The target was a DUF721 domain-containing protein from Betaproteobacteria.

Target sequence: MRGKTQSVTQIIDGATSLSQLQALARDGQNRLQAILPLLPVSMRSLVQSGGVEGDAWCILVPNSAMAAKLRQFLPSLCAHLRTKGWNVQTITVKVINS

Starting antibody Fv, with heavy (HC) and light (LC) chains each numbered sequentially: VH: QVQLKESGPGLVQPSQTLSLTCTVSGFSLTEYSVNWVRQATGRGLEWMGGVYPDGETDYNSALKSRLTITRDTSKSQVFLKMHSLQSEDTATYYCARIQTIIASGYLGMAAWGQGTTVTVSS VL: DIQMTQSPASLSASLGETVTIECRASEDIDGELAWYQQKPGKSPQLLIYNADNLDTGVPSRFSGSGSGTQYSLKINSLQSEDVASYFCQHFDDLPWTFGGGTKLELK

Structure prediction before any mutation:
Amino acid sequence: MRGKTQSVTQIIDGATSLSQLQALARDGQNRLQAILPLLPVSMRSLVQSGGVEGDAWCILVPNSAMAAKLRQFLPSLCAHLRTKGWNVQTITVKVINS
Amino acid sequence: QVQLKESGPGLVQPSQTLSLTCTVSGFSLTEYSVNWVRQATGRGLEWMGGVYPDGETDYNSALKSRLTITRDTSKSQVFLKMHSLQSEDTATYYCARIQTIIASGYLGMAAWGQGTTVTVSS
Amino acid sequence: DIQMTQSPASLSASLGETVTIECRASEDIDGELAWYQQKPGKSPQLLIYNADNLDTGVPSRFSGSGSGTQYSLKINSLQSEDVASYFCQHFDDLPWTFGGGTKLELK
Repeated sequence: MRGKTQSVTQIIDGATSLSQLQALARDGQNRLQAILPLLPVSMRSLVQSGGVEGDAWCILVPNSAMAAKLRQFLPSLCAHLRTKGWNVQTITVKVINS
Repeated sequence: QVQLKESGPGLVQPSQTLSLTCTVSGFSLTEYSVNWVRQATGRGLEWMGGVYPDGETDYNSALKSRLTITRDTSKSQVFLKMHSLQSEDTATYYCARIQTIIASGYLGMAAWGQGTTVTVSS
Repeated sequence: DIQMTQSPASLSASLGETVTIECRASEDIDGELAWYQQKPGKSPQLLIYNADNLDTGVPSRFSGSGSGTQYSLKINSLQSEDVASYFCQHFDDLPWTFGGGTKLELK
């Protein structure tokens, strides 16, 4: 049963990695909640947080029409997040298949 | 005071490439998208494509194979390049800014250039 | 592509009349529709956004209505300066197509 040693190492590494992933996901969700009031009501249930990496944040949308609409608002969304204390230079938009 | 002005050649020959410039003032190209729309004489308007504040582009699928839209944000200019012109491409070409209102979902072309007429003639 | 069908293609009316221009989308566009006025020799000008909101400075005799696939532009008490072509445009799926236009003339 070599799994005990490997499991303990995996749990320690996994806890660190999981904690980091959870913090990034929470940050992404907090950003999303901050910008939702700025979006049309019809979009609010359809947009999702993709990921936070440095100065960039990714927003996921269900189709290219939503992406086109969201891209119109990106400068205002970035400005809003900066007034709330985030260091956001770029918001990227990606279409997800679902 | 938001302004857009189209410029380019008035007469081109079939199979040549059209190059148009939209010069904007009163706003930044990183703040608003700019779209190209054309109108054949006495006919409807056709949305051609546009460039977004983040620099991404979208095109009318009917034109995508021969149409490229680019920009130079430091010069406040948007460019249209369309290959393989034919007589059907004779039209007045406009650039227009998309207006947005946060939370209402407003989209509309609220500011238009005066247009530039392009004639494709052999 | 979403097709926008405008009717009528042309319309003659007298001063003071109320006129209605129709626009039908081939798919539900959820009210994402704009109306434009184009006077002879001029660029289009935005009249109505989101189907029923007047743009700033547009006279209140203009109104828009509709939902789903059916939309209308109404001009109450027609004035001589309303002689123009009128176009609808949707902002749903790309491409953002226009209707074929309605040319309004005085009798």

Every structure and binding outcome here came from prediction, with nothing measured experimentally.

The first mutant combined HC Glu31Ile, Glu56Asp and Ile102Leu with LC Asp92Asn, and ranked worse than the starting baseline. The shorter HC Asp56 only grazed target Arg71, HC Leu102 lost target Phe73, and HC Ile31 stayed peripheral. LC Asn92 traded a salt bridge with target Lys69 for a backbone hydrogen bond. No one mutation could be blamed.

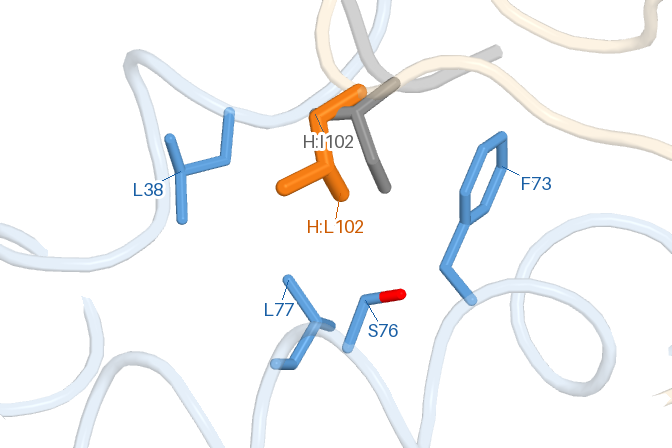
HC Ile102Leu, with the old side chain gray, the new one orange, and target Leu38, Phe73, Ser76 and Leu77 blue. Here and below, any dashes link polar atoms that lie close in one sampled model; some don't hold up in repeat predictions, and the text doesn't count them.

HC Tyr52Thr and Asp54Tyr, both in CDR-H2, together ranked far worse. HC Tyr52 had rested against target Ala68, Arg71 and Gln72, while HC Asp54 had formed a salt bridge with that arginine. The mutant could not be placed reliably, plausibly because a broad ring contact and a charge pair were removed at once.

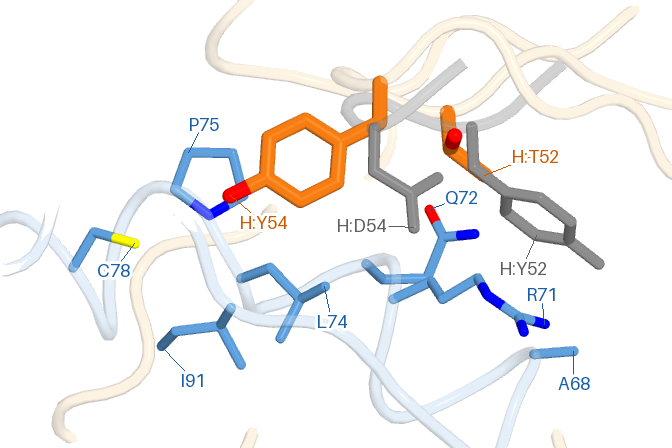
HC Tyr52Thr and Asp54Tyr beside target Ala68, Arg71, Gln72 and Leu74.

Pairing HC Thr100Phe with Ile102Leu in CDR-H3 ranked better, and both entered the baseline. The partners were unchanged: target Gln72 and Phe73 for HC Phe100, and target Leu38, Phe73 and Ser76 for HC Leu102. The pair may have fitted this partly hydrophobic patch more closely, though their contributions were not separated.

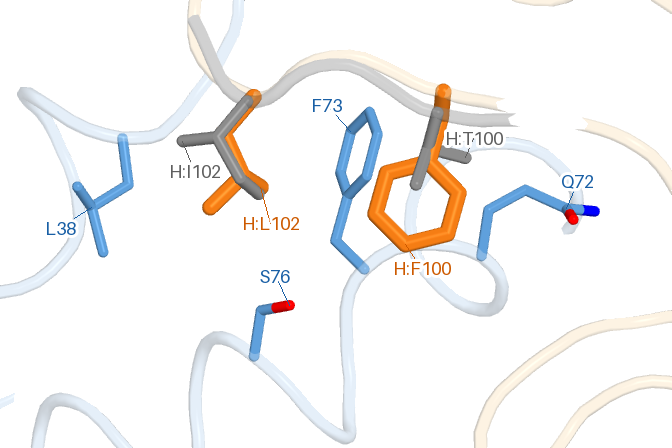
HC Thr100Phe and Ile102Leu with target Leu38, Gln72, Phe73 and Ser76.

LC Glu32Thr, in CDR-L1, ranked worse. The glutamate had formed a salt bridge with target Lys69, whereas the short, neutral threonine made no lasting contact. Losing that charge pair was the likely cost.

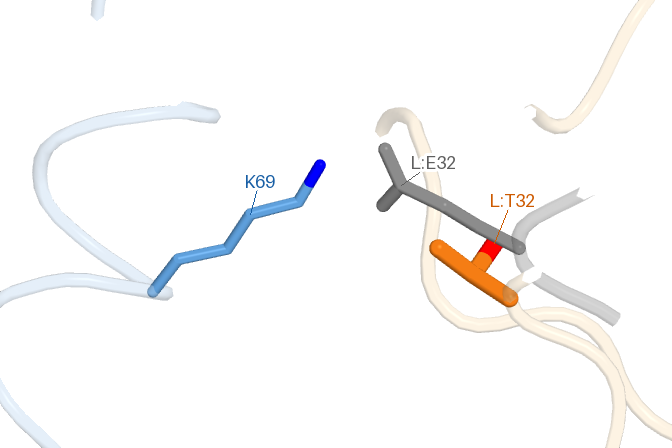
LC Glu32Thr near target Lys69.

With HC Tyr52Lys alone, the design ranked far worse, and no dependable binding pose emerged. Lysine removed the ring that had covered target Ala68, Arg71 and Gln72, and would probably have brought a repelling positive charge near the arginine.

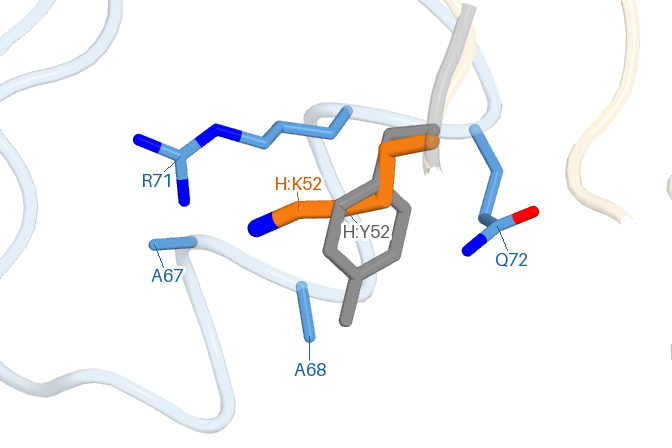
HC Tyr52Lys, overlaid on the baseline pose, with target Ala68, Arg71 and Gln72.

A mutant carrying HC Tyr52Trp and LC Leu94Met ranked worse. The tryptophan kept target Ala68 and Arg71 but lost target Gln72, as did HC Leu107. In CDR-L3, LC Met94 lay against target Ser64 and Ala68, where leucine had only brushed the latter. Poorer packing around the glutamine may have outweighed that gain.

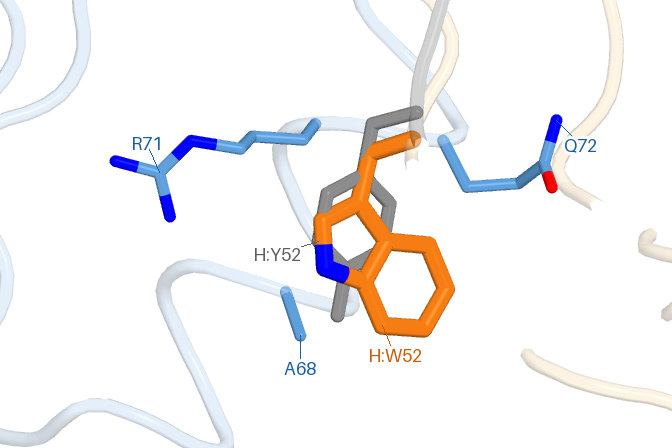
HC Tyr52Trp beside target Ala68, Arg71 and Gln72.

LC Asp92His, in CDR-L3, ranked better and was carried forward. Its salt bridge with target Lys69 gave way to a backbone hydrogen bond, which did not by itself explain the improvement. Since LC Glu32 already paired with that lysine, a second acid may have been dispensable.

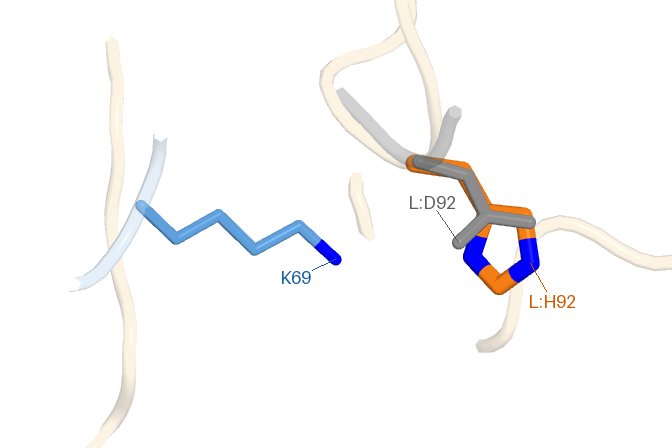
LC Asp92His near target Lys69.

Combining HC Phe100Leu with the reversion LC His92Asp ranked far worse. HC Leu100 still met target Gln72 and Phe73, and LC Asp92 regained its salt bridge with target Lys69. Giving up the histidine presumably explained part of the drop, and the size of the loss suggested that leucine was also a poor substitute for the ring.

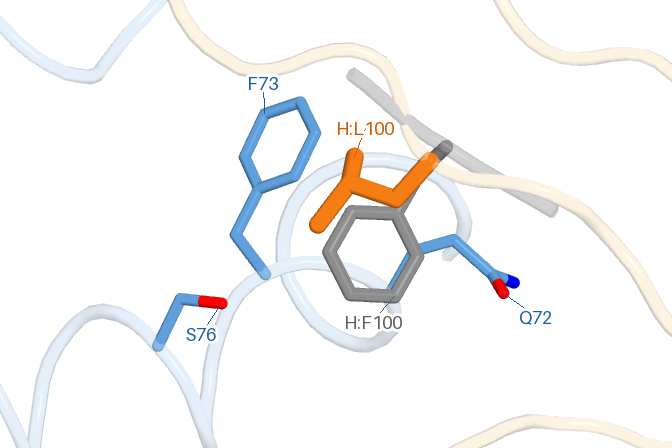
HC Phe100Leu with target Gln72, Phe73 and Ser76.

The CDR-H3 mutation HC Leu107Ile ranked worse. Leucine had reached target Lys69 and Gln72, but isoleucine reached only the lysine. The backbone hydrogen bond from HC Ala103 to target Leu38 also disappeared, along with the contact between LC Leu94 and target Ala68. Branching closer to the backbone may have shifted the loop and disturbed the wider interface.

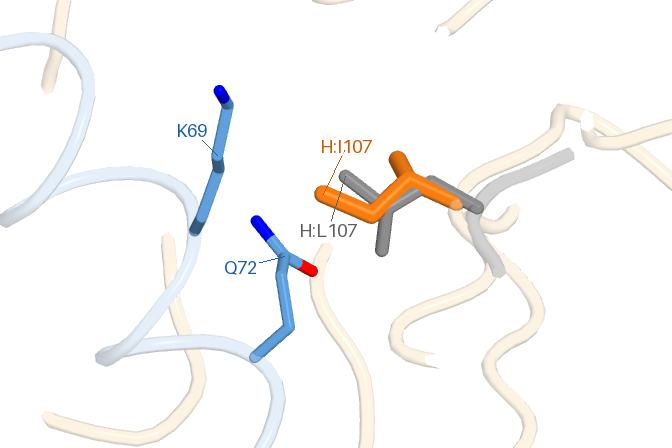
HC Leu107Ile beside target Lys69 and Gln72.

HC Ser33Gly, Phe100Trp and Leu107Thr, made together with LC His92Asn, ranked worse. HC Trp100 added a hydrogen bond to the backbone of target Gln72, but that glutamine lost its hydrogen bond with HC Ser33 in CDR-H1, and HC Thr107 had no stable contact. LC Asn92 kept the backbone bond to target Lys69. The losses around the glutamine perhaps mattered more than the new bond.

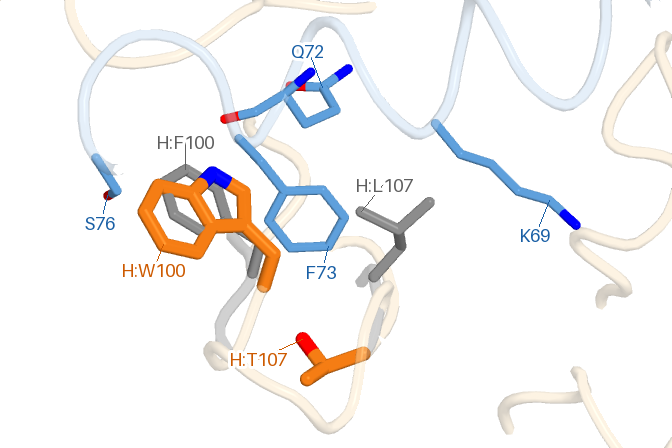
HC Phe100Trp and Leu107Thr with target Lys69, Gln72, Phe73 and Ser76.

Reversing a CDR-H2 charge with HC Glu56Arg ranked worse. Both side chains lay against target Arg71, but the new one put two positive charges close together, making repulsion the likely cause.

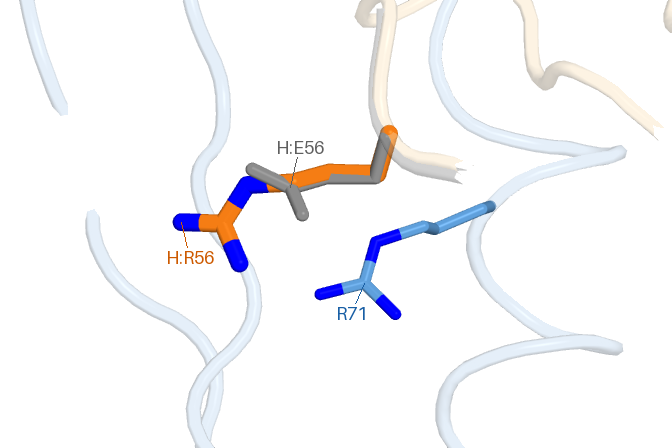
HC Glu56Arg beside target Arg71.

The mutant with HC Ser33Gln, Asp58Met, Phe100Leu and Ala103Leu ranked far worse. In the baseline, HC Ser33 and Ala103 had hydrogen-bonded to target Gln72 and Leu38 respectively, while HC Asp58 only skimmed target Ala68. Larger side chains may have crowded the two small sites, but the modelled pose was too uncertain to tell.

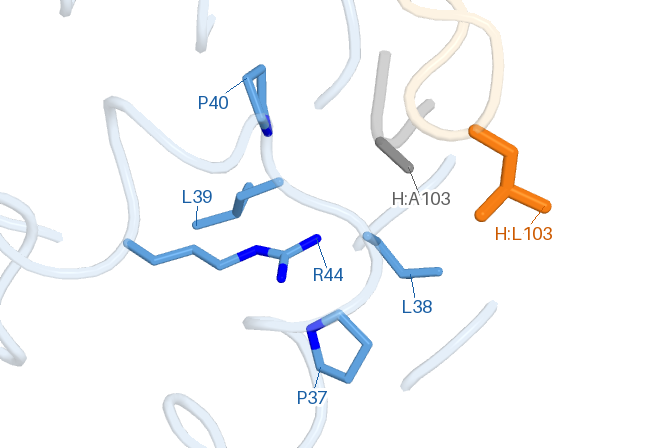
HC Ala103Leu, overlaid on the baseline pose, with target Pro37, Leu38, Leu39, Pro40 and Arg44.

The mutant with HC Phe100Ala, Ile101Lys, Ala103Val and Tyr106Glu, all in CDR-H3, ranked better and became the baseline. HC Val103 kept the backbone hydrogen bond to target Leu38 and added packing against it. HC Ala100 still touched target Gln72 and Phe73, so a ring was not required there. HC Lys101 came just within reach of target Phe73, and HC Glu106, like the tyrosine, had no regular partner. Valine's hydrophobic contact was a plausible contributor, but was not tested alone.

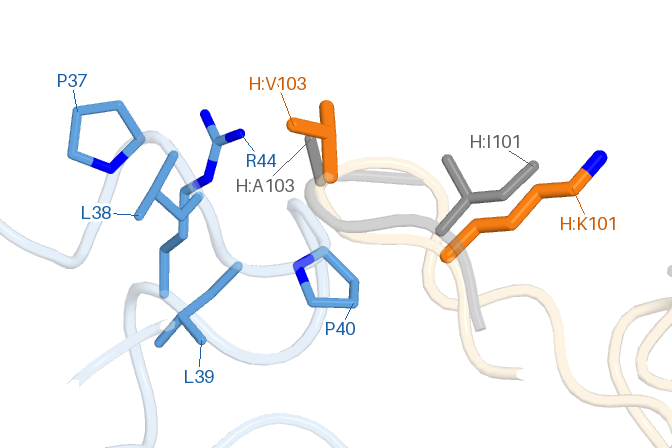
HC Ala103Val and Ile101Lys with target Pro37, Leu38, Leu39, Pro40 and Arg44.

HC Ala100Val plus Lys101Asp ranked far worse. HC Val100 retained target Gln72 and Phe73, while HC Asp101 lost the faint contact lysine had made. Although unchanged, HC Val103 lost both its hydrogen bond and its packing with target Leu38, suggesting that the added bulk, the charge reversal or both had displaced the loop.

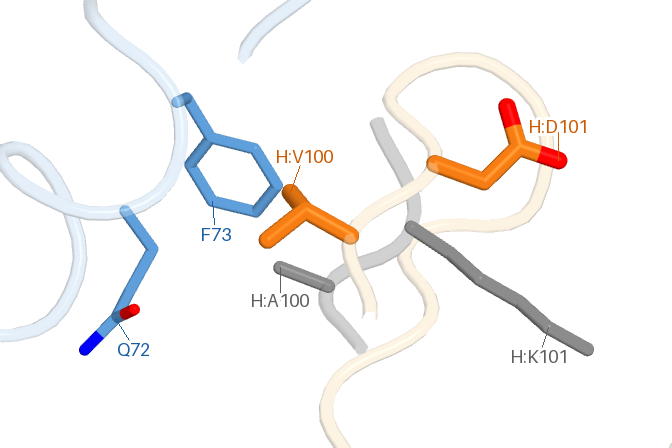
HC Ala100Val and Lys101Asp near target Gln72 and Phe73.

When HC Ser33Thr, Asp54Glu and Gly105Asp were combined with LC Phe91Tyr, the design ranked far worse. The contacts offered little explanation. HC Thr33 kept the hydrogen bond to target Gln72, HC Glu54 kept the salt bridge with target Arg71, and LC Tyr91 remained marginal to target Lys69. HC Asp105 even settled against target Pro40, which glycine had scarcely reached.

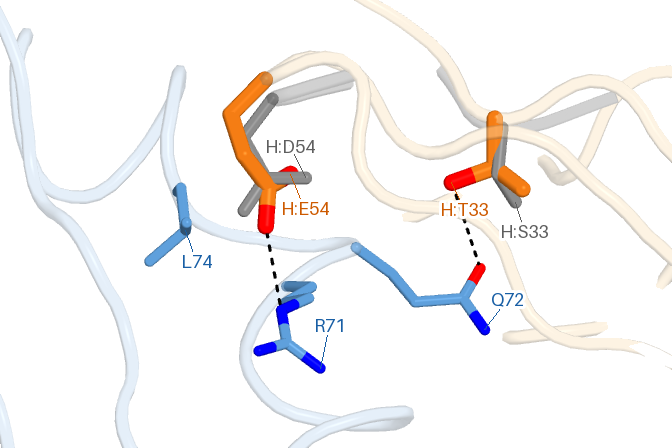
HC Asp54Glu and Ser33Thr with target Arg71, Gln72 and Leu74.

Together, HC Ala100Thr and Val103Gly ranked worse. The threonine preserved contact with target Gln72 and Phe73. Glycine maintained the backbone bond to target Leu38 but had no side chain to lay against it. That loss may have contributed, even though HC Leu102 picked up a contact with the same residue.

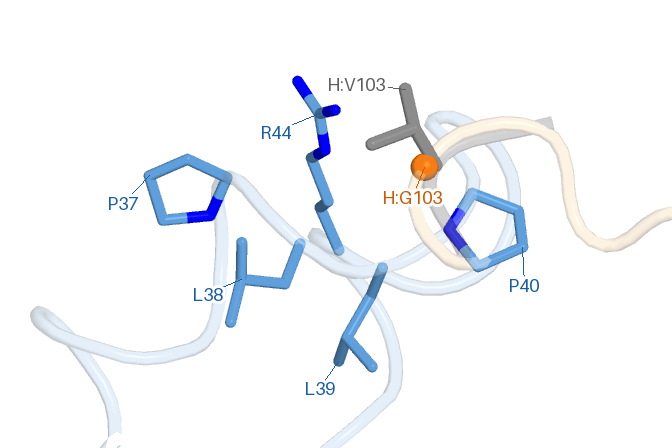
HC Val103Gly beside target Pro37, Leu38, Leu39, Pro40 and Arg44.

HC Pro53Glu, in CDR-H2, ranked worse. Proline had rested on target Pro75, whereas glutamate formed a salt bridge with target Arg71. Meanwhile HC Tyr52 lost target Gln72, and HC Asp54 lost its packing against target Arg71 and Leu74. The new charge pair apparently did not make up for disturbing a loop that the rigid proline may have held in shape.

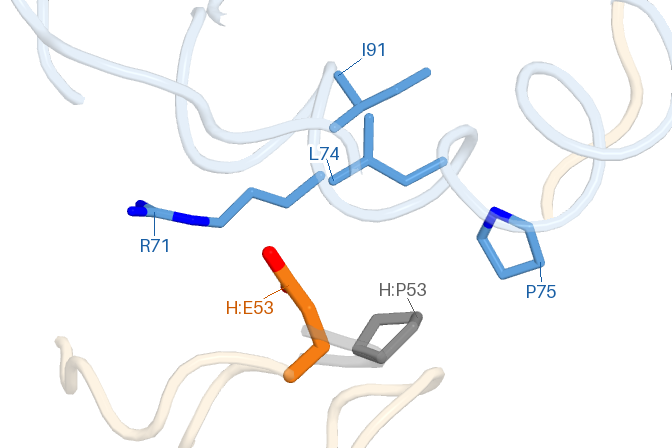
HC Pro53Glu with target Arg71, Leu74, Pro75 and Ile91.

The best design overall carried HC Thr100Ala, Ile101Lys, Ile102Leu, Ala103Val and Tyr106Glu, plus LC Asp92His. It ranked far better than the start, and its interface was predicted with confidence.

Final sequence: VH: QVQLKESGPGLVQPSQTLSLTCTVSGFSLTEYSVNWVRQATGRGLEWMGGVYPDGETDYNSALKSRLTITRDTSKSQVFLKMHSLQSEDTATYYCARIQAKLVSGELGMAAWGQGTTVTVSS VL: DIQMTQSPASLSASLGETVTIECRASEDIDGELAWYQQKPGKSPQLLIYNADNLDTGVPSRFSGSGSGTQYSLKINSLQSEDVASYFCQHFHDLPWTFGGGTKLELK

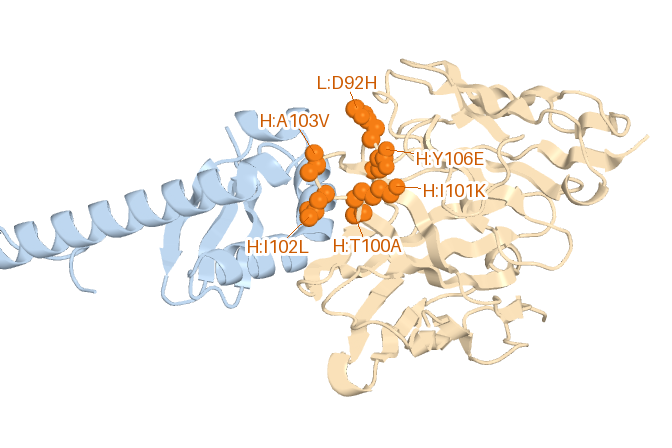
The whole final complex, with the target pale blue, the binder pale orange and side chains that differ from the start as orange spheres.

The predictions favored a binder that surrounded target Gln72 and met the nearby positive charges with well-placed acids. Around the glutamine, that meant a small hydrogen-bonding residue at HC 33, tyrosine at HC 52 and leucine at HC 107. Target Arg71 was served by HC Asp54 and Glu56, with HC Pro53 on target Pro75 alongside. Target Lys69 was best matched by an acid at LC 32 and by histidine rather than aspartate at LC 92.

At target Leu38 and Phe73, the predictions favored modest hydrophobic side chains (HC Ala100, Leu102 and Val103) and an intact backbone hydrogen bond to the target leucine, although these residues were only tested in combinations. They disfavored positive charge near target Arg71, removal of the LC Glu32 salt bridge, and mutations that gained one contact while loosening the packing around target Gln72.